Scientist: The starting design is a 79-residue minibinder: MRRRIDSDEVLTREELKYAIFDALYDIVVFGVSNITANVPYRGADGSIKRLTVTVDDDDDDDDAALERLASAFLSFLSR

Its target is restriction endonuclease subunit S from Phocaeicola vulgatus, possibly just one domain: MGKSCVAKRGKVEWLFQSGFYDSYNTEADTISISEGGNSCGYVQYNSSEFWSGGHCYSLRIKPTSSIVTQFLFHYLKWKETDIMALRIGSGLPNIQKKDLSKVCIAVPTLDKQQQLITLLSAFQMKIENEEMYVINLGVQKQYLLSQMFI

Co-folded model of the target and the binder:
Amino acid sequence: MGKSCVAKRGKVEWLFQSGFYDSYNTEADTISISEGGNSCGYVQYNSSEFWSGGHCYSLRIKPTSSIVTQFLFHYLKWKETDIMALRIGSGLPNIQKKDLSKVCIAVPTLDKQQQLITLLSAFQMKIENEEMYVINLGVQKQYLLSQMFI
Amino acid sequence: MRRRIDSDEVLTREELKYAIFDALYDIVVFGVSNITANVPYRGADGSIKRLTVTVDDDDDDDDAALERLASAFLSFLSR
């Protein structure tokens, strides 16, 4: 966990060195991480413009980095427990910017990042279709029951 | 290189999604060539289901490995 970020060669090219900046008013398509409280370290993707309402870090990727925002979101969400482990304090915990800024990630090439996002989106779509099927069965049941009361 | 995904606890669908991401990431970042998954998860209807997938890939083409693993997971979910 404390290793510095390293670029490696081979089948996978690592690009690491992403910068984190905080902001309380952020554009759409951003990642936020809760700064304080019982859910500090909670990772969230924001698909529309929002006001954070307080103590959240909004993450911006340095312009020189080759990291897609949606890939970074999935990586951080996958590692959310490790991010929450950065918290300090026992009563009202918080995460310090300096500790969050030291997080290193191993990043594949942009093409591979996009492939991972695409595959994970296809998986998510299959899950959502299953959920819609269950909902539709419930709607059909309610319709049939309503016909019995008329 | 090989990866095993296993759990004694029933995963939520969100947890399953990130278990799959973990496997895909290992292929792309670390060159994992063999993946075995055997995990229980809760389906949309509330039932407990089990993801069982084995993918062997001794090809140097990471794109082919990703496609085979994704296909295996998506095919399993359509059952």
């Amino acid at each position: 966990m404390g290793k510095s970020c390293v670029a490696k060669r081979g089948k996978v090219e690592w690009l690491f060195q992403s910068g984190f900046y905080d902001s309380y008013n952020t554009e759409a398509d951003t990642i936020s991480i809760s700064e304080g409280g019982n859910s500090c370290g909670y990772v969230q993707y924001n698909s529309s413009e929002f006001w954070s309402g307080g103590h959240c870090y909004s993450l911006r990727i340095k312009p020189t980095s080759s990291i897609v925002t949606q890939f970074l979101f999935h990586y951080l969400k996958w590692k959310e427990t490790d991010i929450m482990a950065l918290r300090i304090g026992s009563g009202l915990p918080n995460i310090q910017k300096k500790d969050l800024s030291k997080v290193c990630i191993a990043v594949p090439t942009l093409d591979k990042q996009q492939q991972l996002i695409t595959l994970l989106s296809a998986f998510q779509m299959k899950i959502e279709n299953e959920e819609m099927y269950v909902i539709n069965l419930g709607v059909q049941k309610q319709y049939l029951l309503s016909q019995m009361f008329i | 290189m090989r990866r095993r995904i296993d759990s004694d606890e029933v995963l939520t669908r969100e947890e399953l999604k990130y278990a799959i991401f973990d496997a895909l990431y290992d292929i792309v970042v670390f060159g994992v060539s063999n993946i075995t998954a055997n995990v229980p998860y809760r389906g949309a209807d509330g039932s407990i289901k089990r993801l069982t997938v084995t993918v062997d890939d001794d090809d140097d083409d990471d794109d082919a490995a990703l496609e085979r693993l994704a296909s295996a997971f998506l095919s399993f979910l359509s059952r």

How does it sit?

Colleague: Its first helix lays F21 and Y25 against the target's F71, Y75 and W78, and both helices meet a hydrophobic strip formed by the target's L116, L119, L120 and F123. All structures and binding outcomes here are computed, not measured. Changed residues are always the binder's, and their contact partners the target's. Each round builds on the best design so far, the template.

Scientist: The first round changes L to I at position 24, which touches L116 and L119, and F to L at 30, which has no stable partner. How does binding compare?

Colleague: It is predicted to be weaker. I24 touches the same leucines and L30 stays clear, so the contacts don't explain the loss.

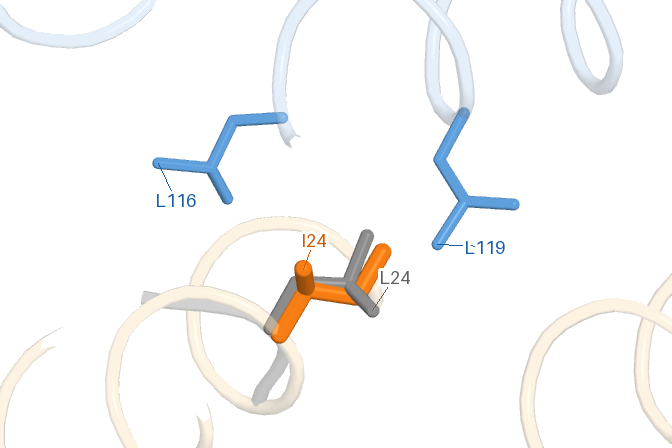
L to I at 24, with the old side chain gray, the new one orange, and target L116 and L119 blue. Throughout, dashed lines are the polar contacts of just the one model drawn; the description keeps to bonds found in a majority of the models.

Scientist: Y18 hydrogen-bonds to H74 and touches K77 and W78, while D62 grazes K112. Would I regret ordering Y to E at 18 with D to E at 62?

Colleague: Probably; predicted binding gets far worse, and no reliable pose emerges. A charge may suit that spot beside W78 poorly, though neither change is isolated.

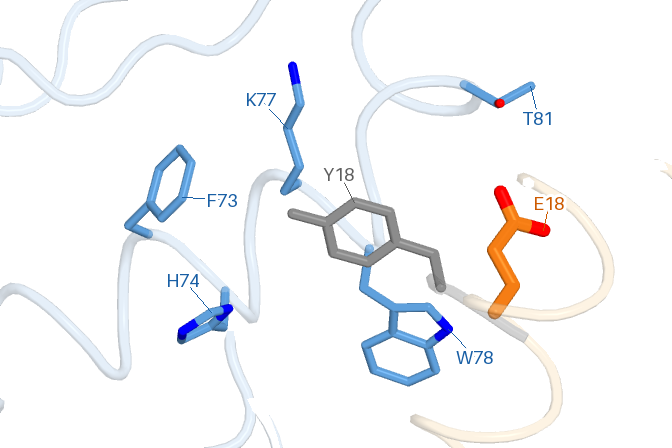
Y to E at 18, with target H74, K77 and W78.

Scientist: Suppose we swap Y to F at that same position 18, and F to D at 21, which contacts F71, H74, Y75, W78 and L120. Does the hold differ?

Colleague: Yes, the modelled binder loses hold badly and cannot be placed with confidence. Burying aspartate's charge among aromatic rings is the likely cost.

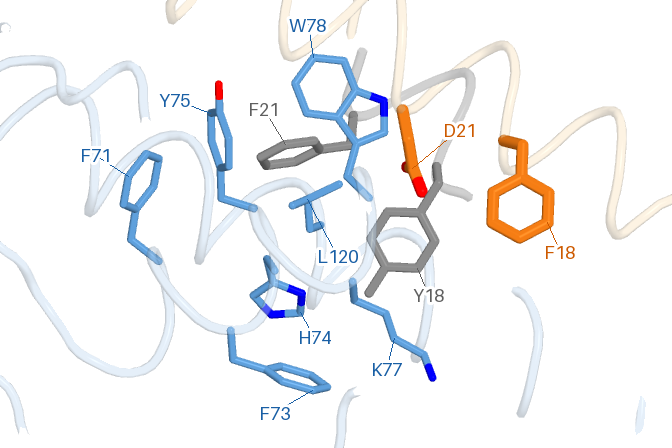
F to D at 21 and Y to F at 18, with target F71, H74, Y75 and W78.

Scientist: Describe binding with D to K at 22, V to A at 29 and L to F at 66. D22 touches W78, V29 touches P108, and L66 meets Q115 and L119.

Colleague: It is expected to bind much as the template does, so the template stays. K22 still touches W78, suggesting either charge fits there. A29 only skims the target, and F66 meets Q115 and L116.

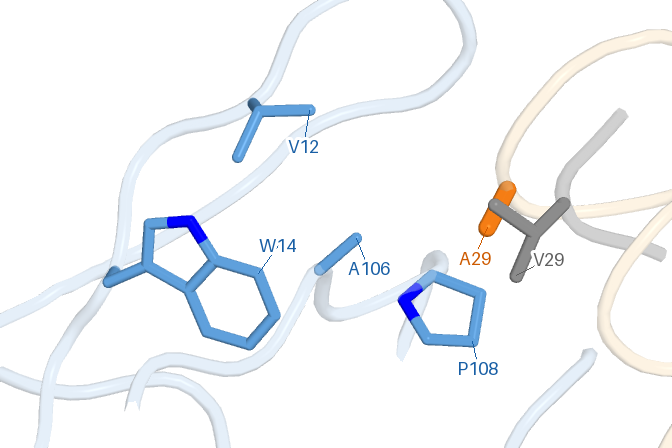
V to A at 29, with target A106 and P108.

Scientist: Would I regret E to Q at 14, which has no lasting contact, plus V to A at 28, which rests on P108, K112 and L116?

Colleague: No, predicted binding improves, and this becomes the template. Q14 hydrogen-bonds to Q124. A28 leaves L116 but keeps its other partners and adds a backbone hydrogen bond to K112, perhaps because a smaller side chain lets it approach. Either change could be responsible.

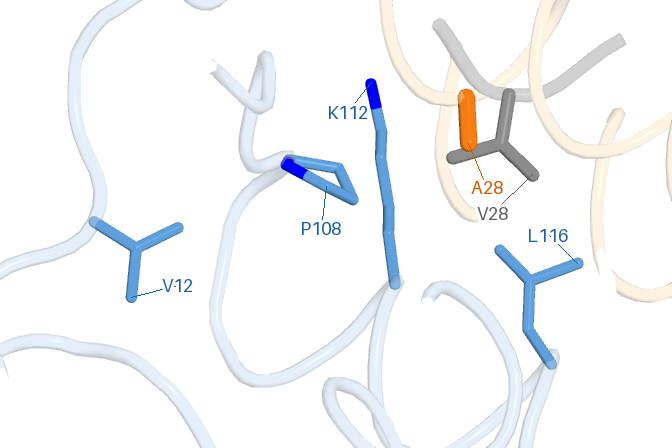
V to A at 28, with target P108, K112 and L116.

Scientist: Take F to M at 21, Y to F at 25 and G to E at 31. Both rings sit in the target's aromatic patch, Y25 also bonds to A106's backbone, and G31 has no partner. Does it hold differently?

Colleague: Yes, far more weakly in the prediction, with no dependable pose. Losing a ring and a hydroxyl together may undo the fit at that patch.

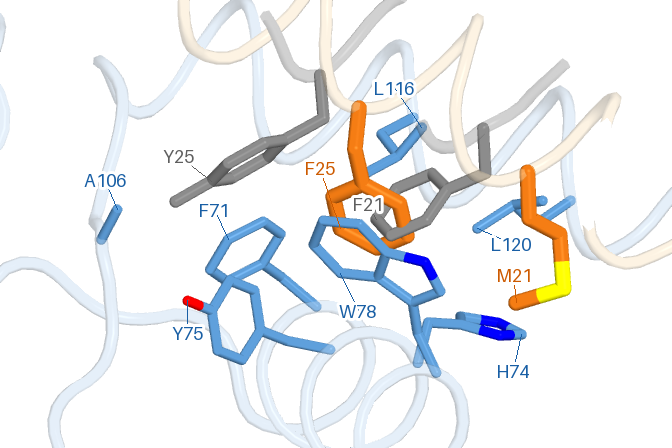
Y to F at 25 and F to M at 21, with target F71, W78 and A106.

Scientist: I20 touches F123, D22 touches W78, and E67 has a backbone hydrogen bond to Q115. Describe the variant with I to L at 20, D to E at 22 and E to R at 67.

Colleague: It is predicted to bind far more tightly, and all three changes enter the template. L20 reaches both L120 and F123, E22 stays on W78, and R67 has no lasting partner. The binder's Y18 regains its bond to H74, and its D63 a salt bridge to K112. Leucine may fill the strip better, and both leucine and glutamate favor helices more than the residues they replace, but the credit belongs to the set.

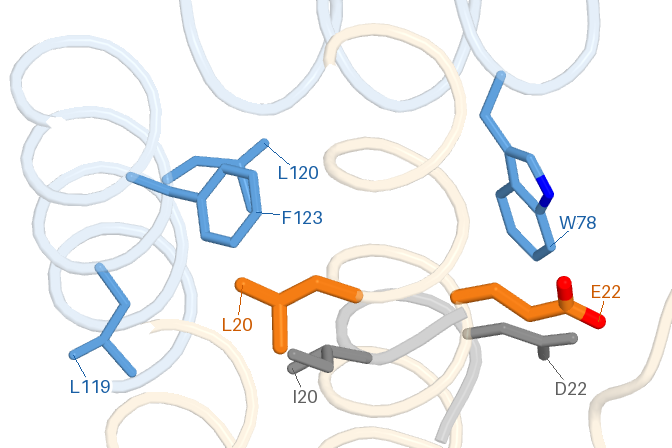
I to L at 20 and D to E at 22, with target W78, L120 and F123.

Scientist: Would I regret V to I at 10 with P to A at 40, both off the interface?

Colleague: Not really; computed binding is about the same, and the template stays. Neither new residue engages the target, which probably explains it.

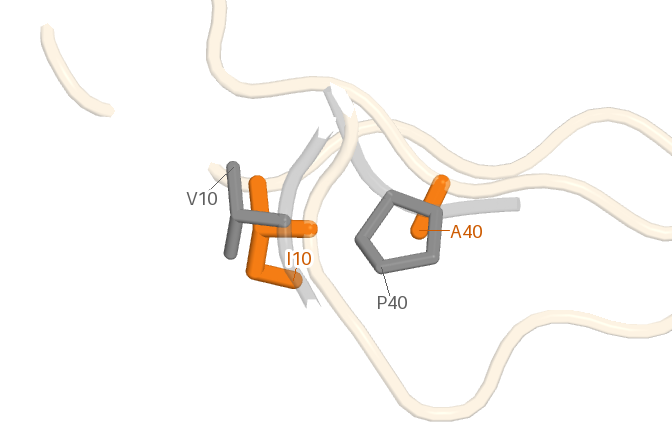
V to I at 10 and P to A at 40, with no target residue near enough to draw.

Scientist: V32 has no partner, D62 forms a salt bridge with R9, and L74 lies on F123 and K126. Does the hold change with V to A at 32, D to E at 62 and L to R at 74?

Colleague: Yes, the predicted hold weakens. A32 stays clear and E62 pairs with both R9 and K112, but R74 moves to L119 while the binder's F76 meets F123. The second helix may be settling less favorably.

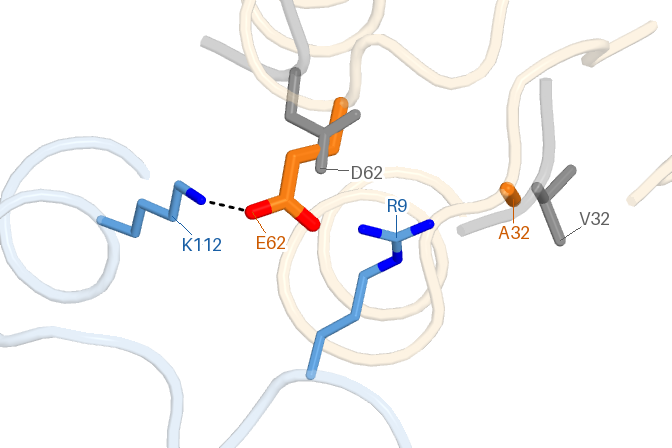
D to E at 62 and V to A at 32, with target R9 and K112.

Scientist: How does it bind with only D to E at 62 and L to R at 74, starting from those same contacts?

Colleague: Again more weakly than the template, by prediction, so the loss doesn't require the change at 32. E62 only brushes K112, and R74 again leaves F123 for L119.

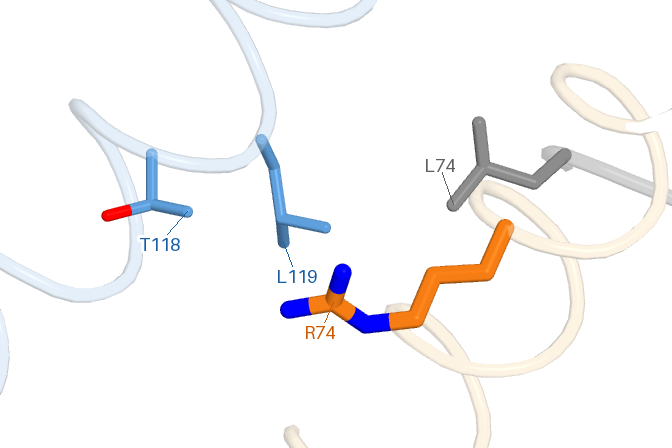
L to R at 74, with target T118 and L119.

Scientist: F21 spans the aromatic patch plus L116 and L120, and L24 touches L116 and L119. Would I regret F to Y at 21 with L to F at 24?

Colleague: Probably; predicted binding drops sharply. Y21 loses F71, and F24 leaves L119 for K112 and Q115 while keeping L116. A buried hydroxyl, a bulkier neighbor, or both may spoil a close hydrophobic fit.

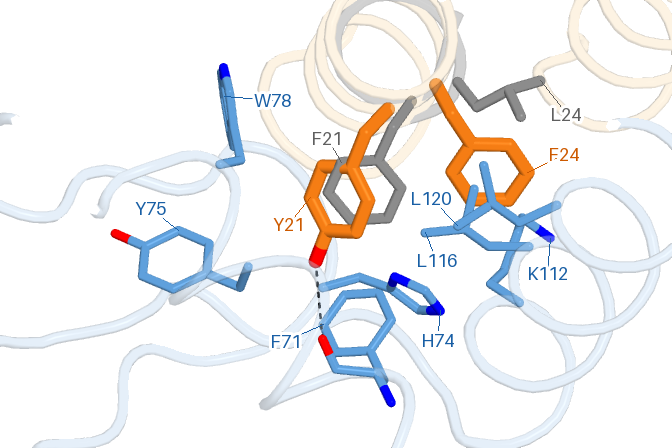
F to Y at 21 and L to F at 24, with target F71, W78, K112 and L116.

Scientist: L74 lies on F123 and K126, F76 has no partner, and R79 touches Y133. Does the hold differ with L to R at 74, F to A at 76 and R to Q at 79?

Colleague: Not really; expected binding is roughly unchanged, so the template stands. A76 and Q79 make no lasting contact. Here R74 stays on F123, with a backbone hydrogen bond to K126. Perhaps removing the ring at 76 discourages the helix from shifting.

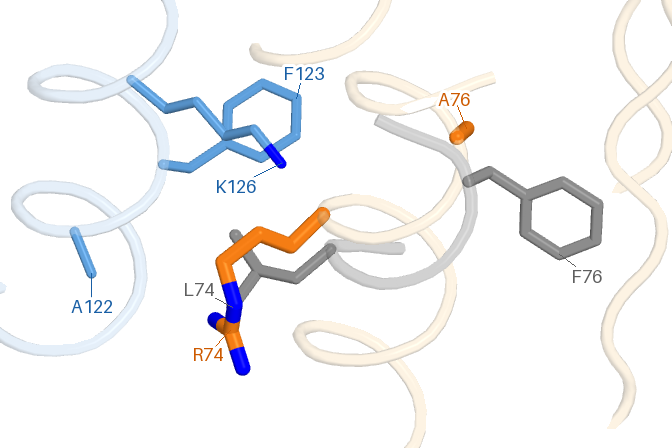
L to R at 74 and F to A at 76, with target A122, F123 and K126.

Scientist: Describe binding with F to M at 21 and Y to W at 25, where both old rings meet F71, Y75 and W78.

Colleague: It is modelled as far weaker than the template's, with a placement too uncertain to read contacts from. Methionine lacks a flat ring and tryptophan may be too large, but their effects can't be separated.

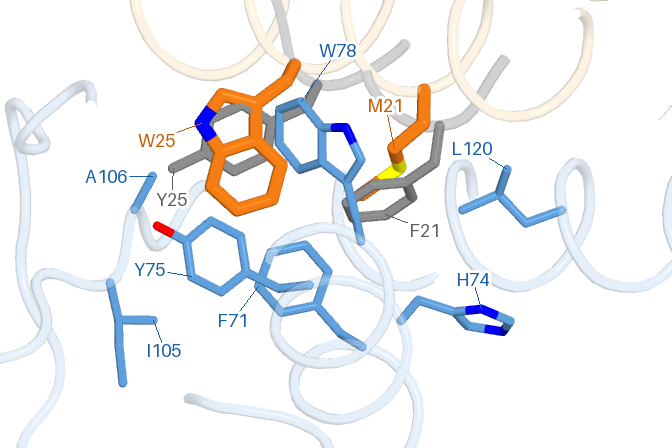
Y to W at 25 and F to M at 21, with target F71, Y75, W78 and A106.

Scientist: Y25 hydrogen-bonds to A106's backbone, and the binder's F73 rests on F123. Would I regret Y to F at 25 with F to Y at 73?

Colleague: Probably; computed binding gets worse. F25 keeps the aromatic contacts but cannot make that hydrogen bond, and Y73 comes away from the target. Either loss could account for it.

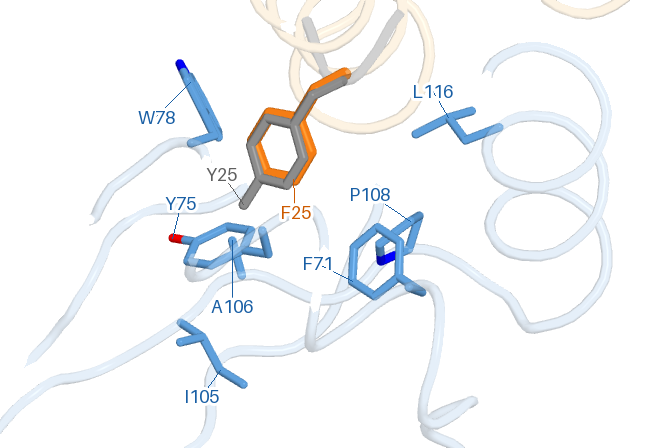
Y to F at 25, with target F71, Y75, W78 and A106.

Scientist: Y18 meets H74, K77 and W78. D63 pairs with K112 and bonds to Q115, close to the like-charged D111. With Y to I at 18 and D to T at 63, does it hold differently?

Colleague: Not really; the prediction is much as before, and the template stays. I18 touches only W78, while T63 hydrogen-bonds to K112 and has a backbone bond to Q115. A nonpolar contact with W78 may be enough at 18.

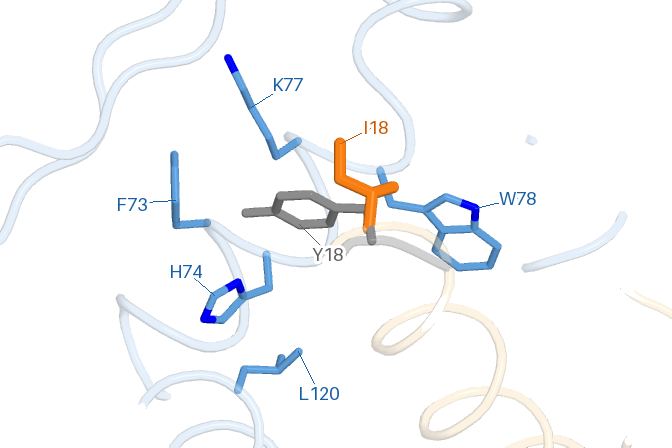
Y to I at 18, with target H74, K77 and W78.

Scientist: How does binding compare with Q to N at 14, which bonds to Q124, and D to N at 63, which engages K112 and Q115?

Colleague: It is expected to match the template's, so neither change is kept. N14 only grazes Q124 and I127, and N63 hydrogen-bonds to K112 and touches Q115. Removing the charge may trade the salt bridge for less repulsion from D111.

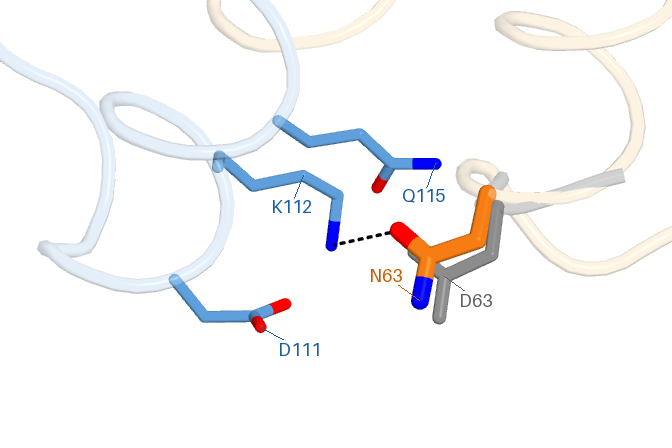
D to N at 63, with target D111, K112 and Q115.

Scientist: M1 brushes K8, R13 touches I127 and pairs with E131, and L74 covers F123 and K126. Would I regret M to S at 1, R to L at 13 and L to R at 74?

Colleague: Probably; predicted binding worsens. S1 has no partner, L13 keeps I127 but loses the salt bridge, and R74 only skims L119 as the binder's F76 again meets F123. The missing charge pair and a shifted helix could both contribute.

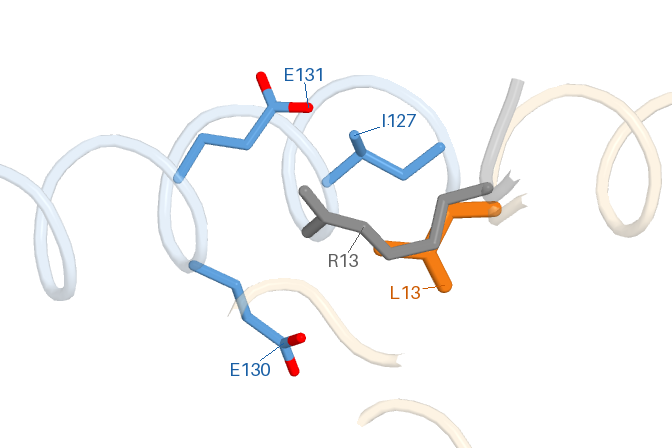
R to L at 13, with target I127, E130 and E131.

Scientist: F30 touches A7, and R79 touches Y133. Does swapping F to N at 30 and R to Q at 79 alter the hold?

Colleague: Not really; the modelled hold is about the same, and the template remains. Both contacts disappear, suggesting these edge positions add little.

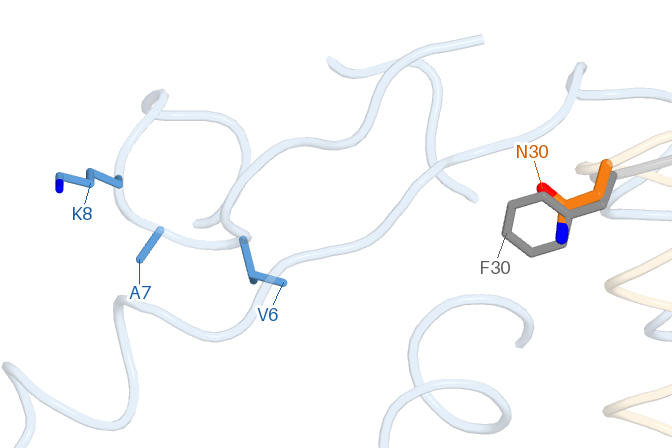
F to N at 30, with target V6, A7 and K8.

Scientist: Describe binding with Q to N at 14, which bonds to Q124, and L to G at 16, which lies against F123.

Colleague: It is predicted to be far weaker. N14 loses contact, and G16 hardly reaches F123. Asparagine at 14 is tolerated in the earlier pairing, so glycine is the likelier cause: it removes a hydrophobic side chain and tends to loosen helices.

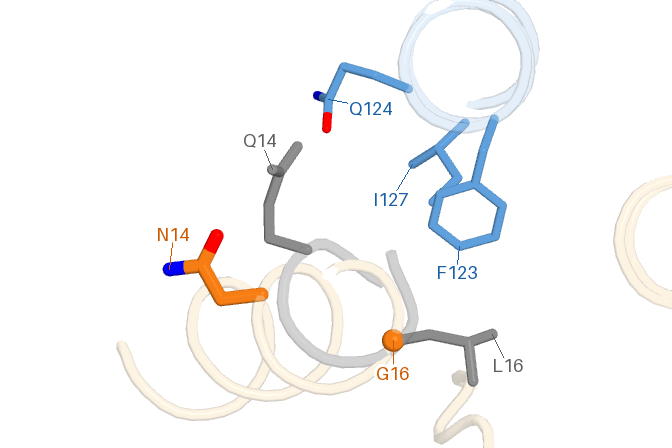
Q to N at 14 and L to G at 16, with target F123, Q124 and I127.

Scientist: Which design comes out best overall?

Colleague: The one carrying E to Q at 14, I to L at 20, D to E at 22, V to A at 28 and E to R at 67. It is predicted to bind far better than the start, with a confidently modelled interface. Its sequence is: MRRRIDSDEVLTRQELKYALFEALYDIAVFGVSNITANVPYRGADGSIKRLTVTVDDDDDDDDAALRRLASAFLSFLSR

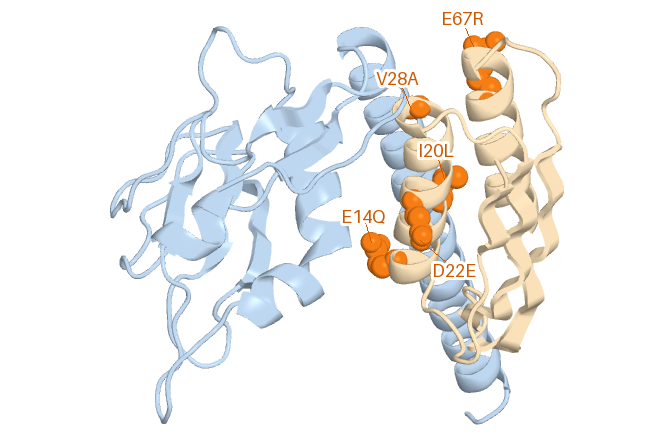
The final complex, with the target pale blue, the binder pale orange, and side chains that differ from the start as orange spheres.

Scientist: What does this target want from a binder?

Colleague: The predictions favor phenylalanine at binder position 21 and tyrosine at 25 against the target's F71, Y75 and W78, with the tyrosine bonding to A106's backbone. Along the hydrophobic strip, they favor binder leucines at 16, 20 and 24, supported by F73 and L74 on the second helix. The best design also has a small residue at 28, glutamate at 22, and arginine at 13 and glutamine at 14 facing the target's E131 and Q124, though none is tested alone. Binder positions 10, 30, 40, 63 and 79 look more forgiving, and 18 accepts isoleucine.

They argue against charge at 18 or 21, other replacements at 21 and 25, isoleucine or phenylalanine at 24, glycine at 16, and arginine at 74 while the binder keeps F76. Each of those cautions is inferred from changes made in combination.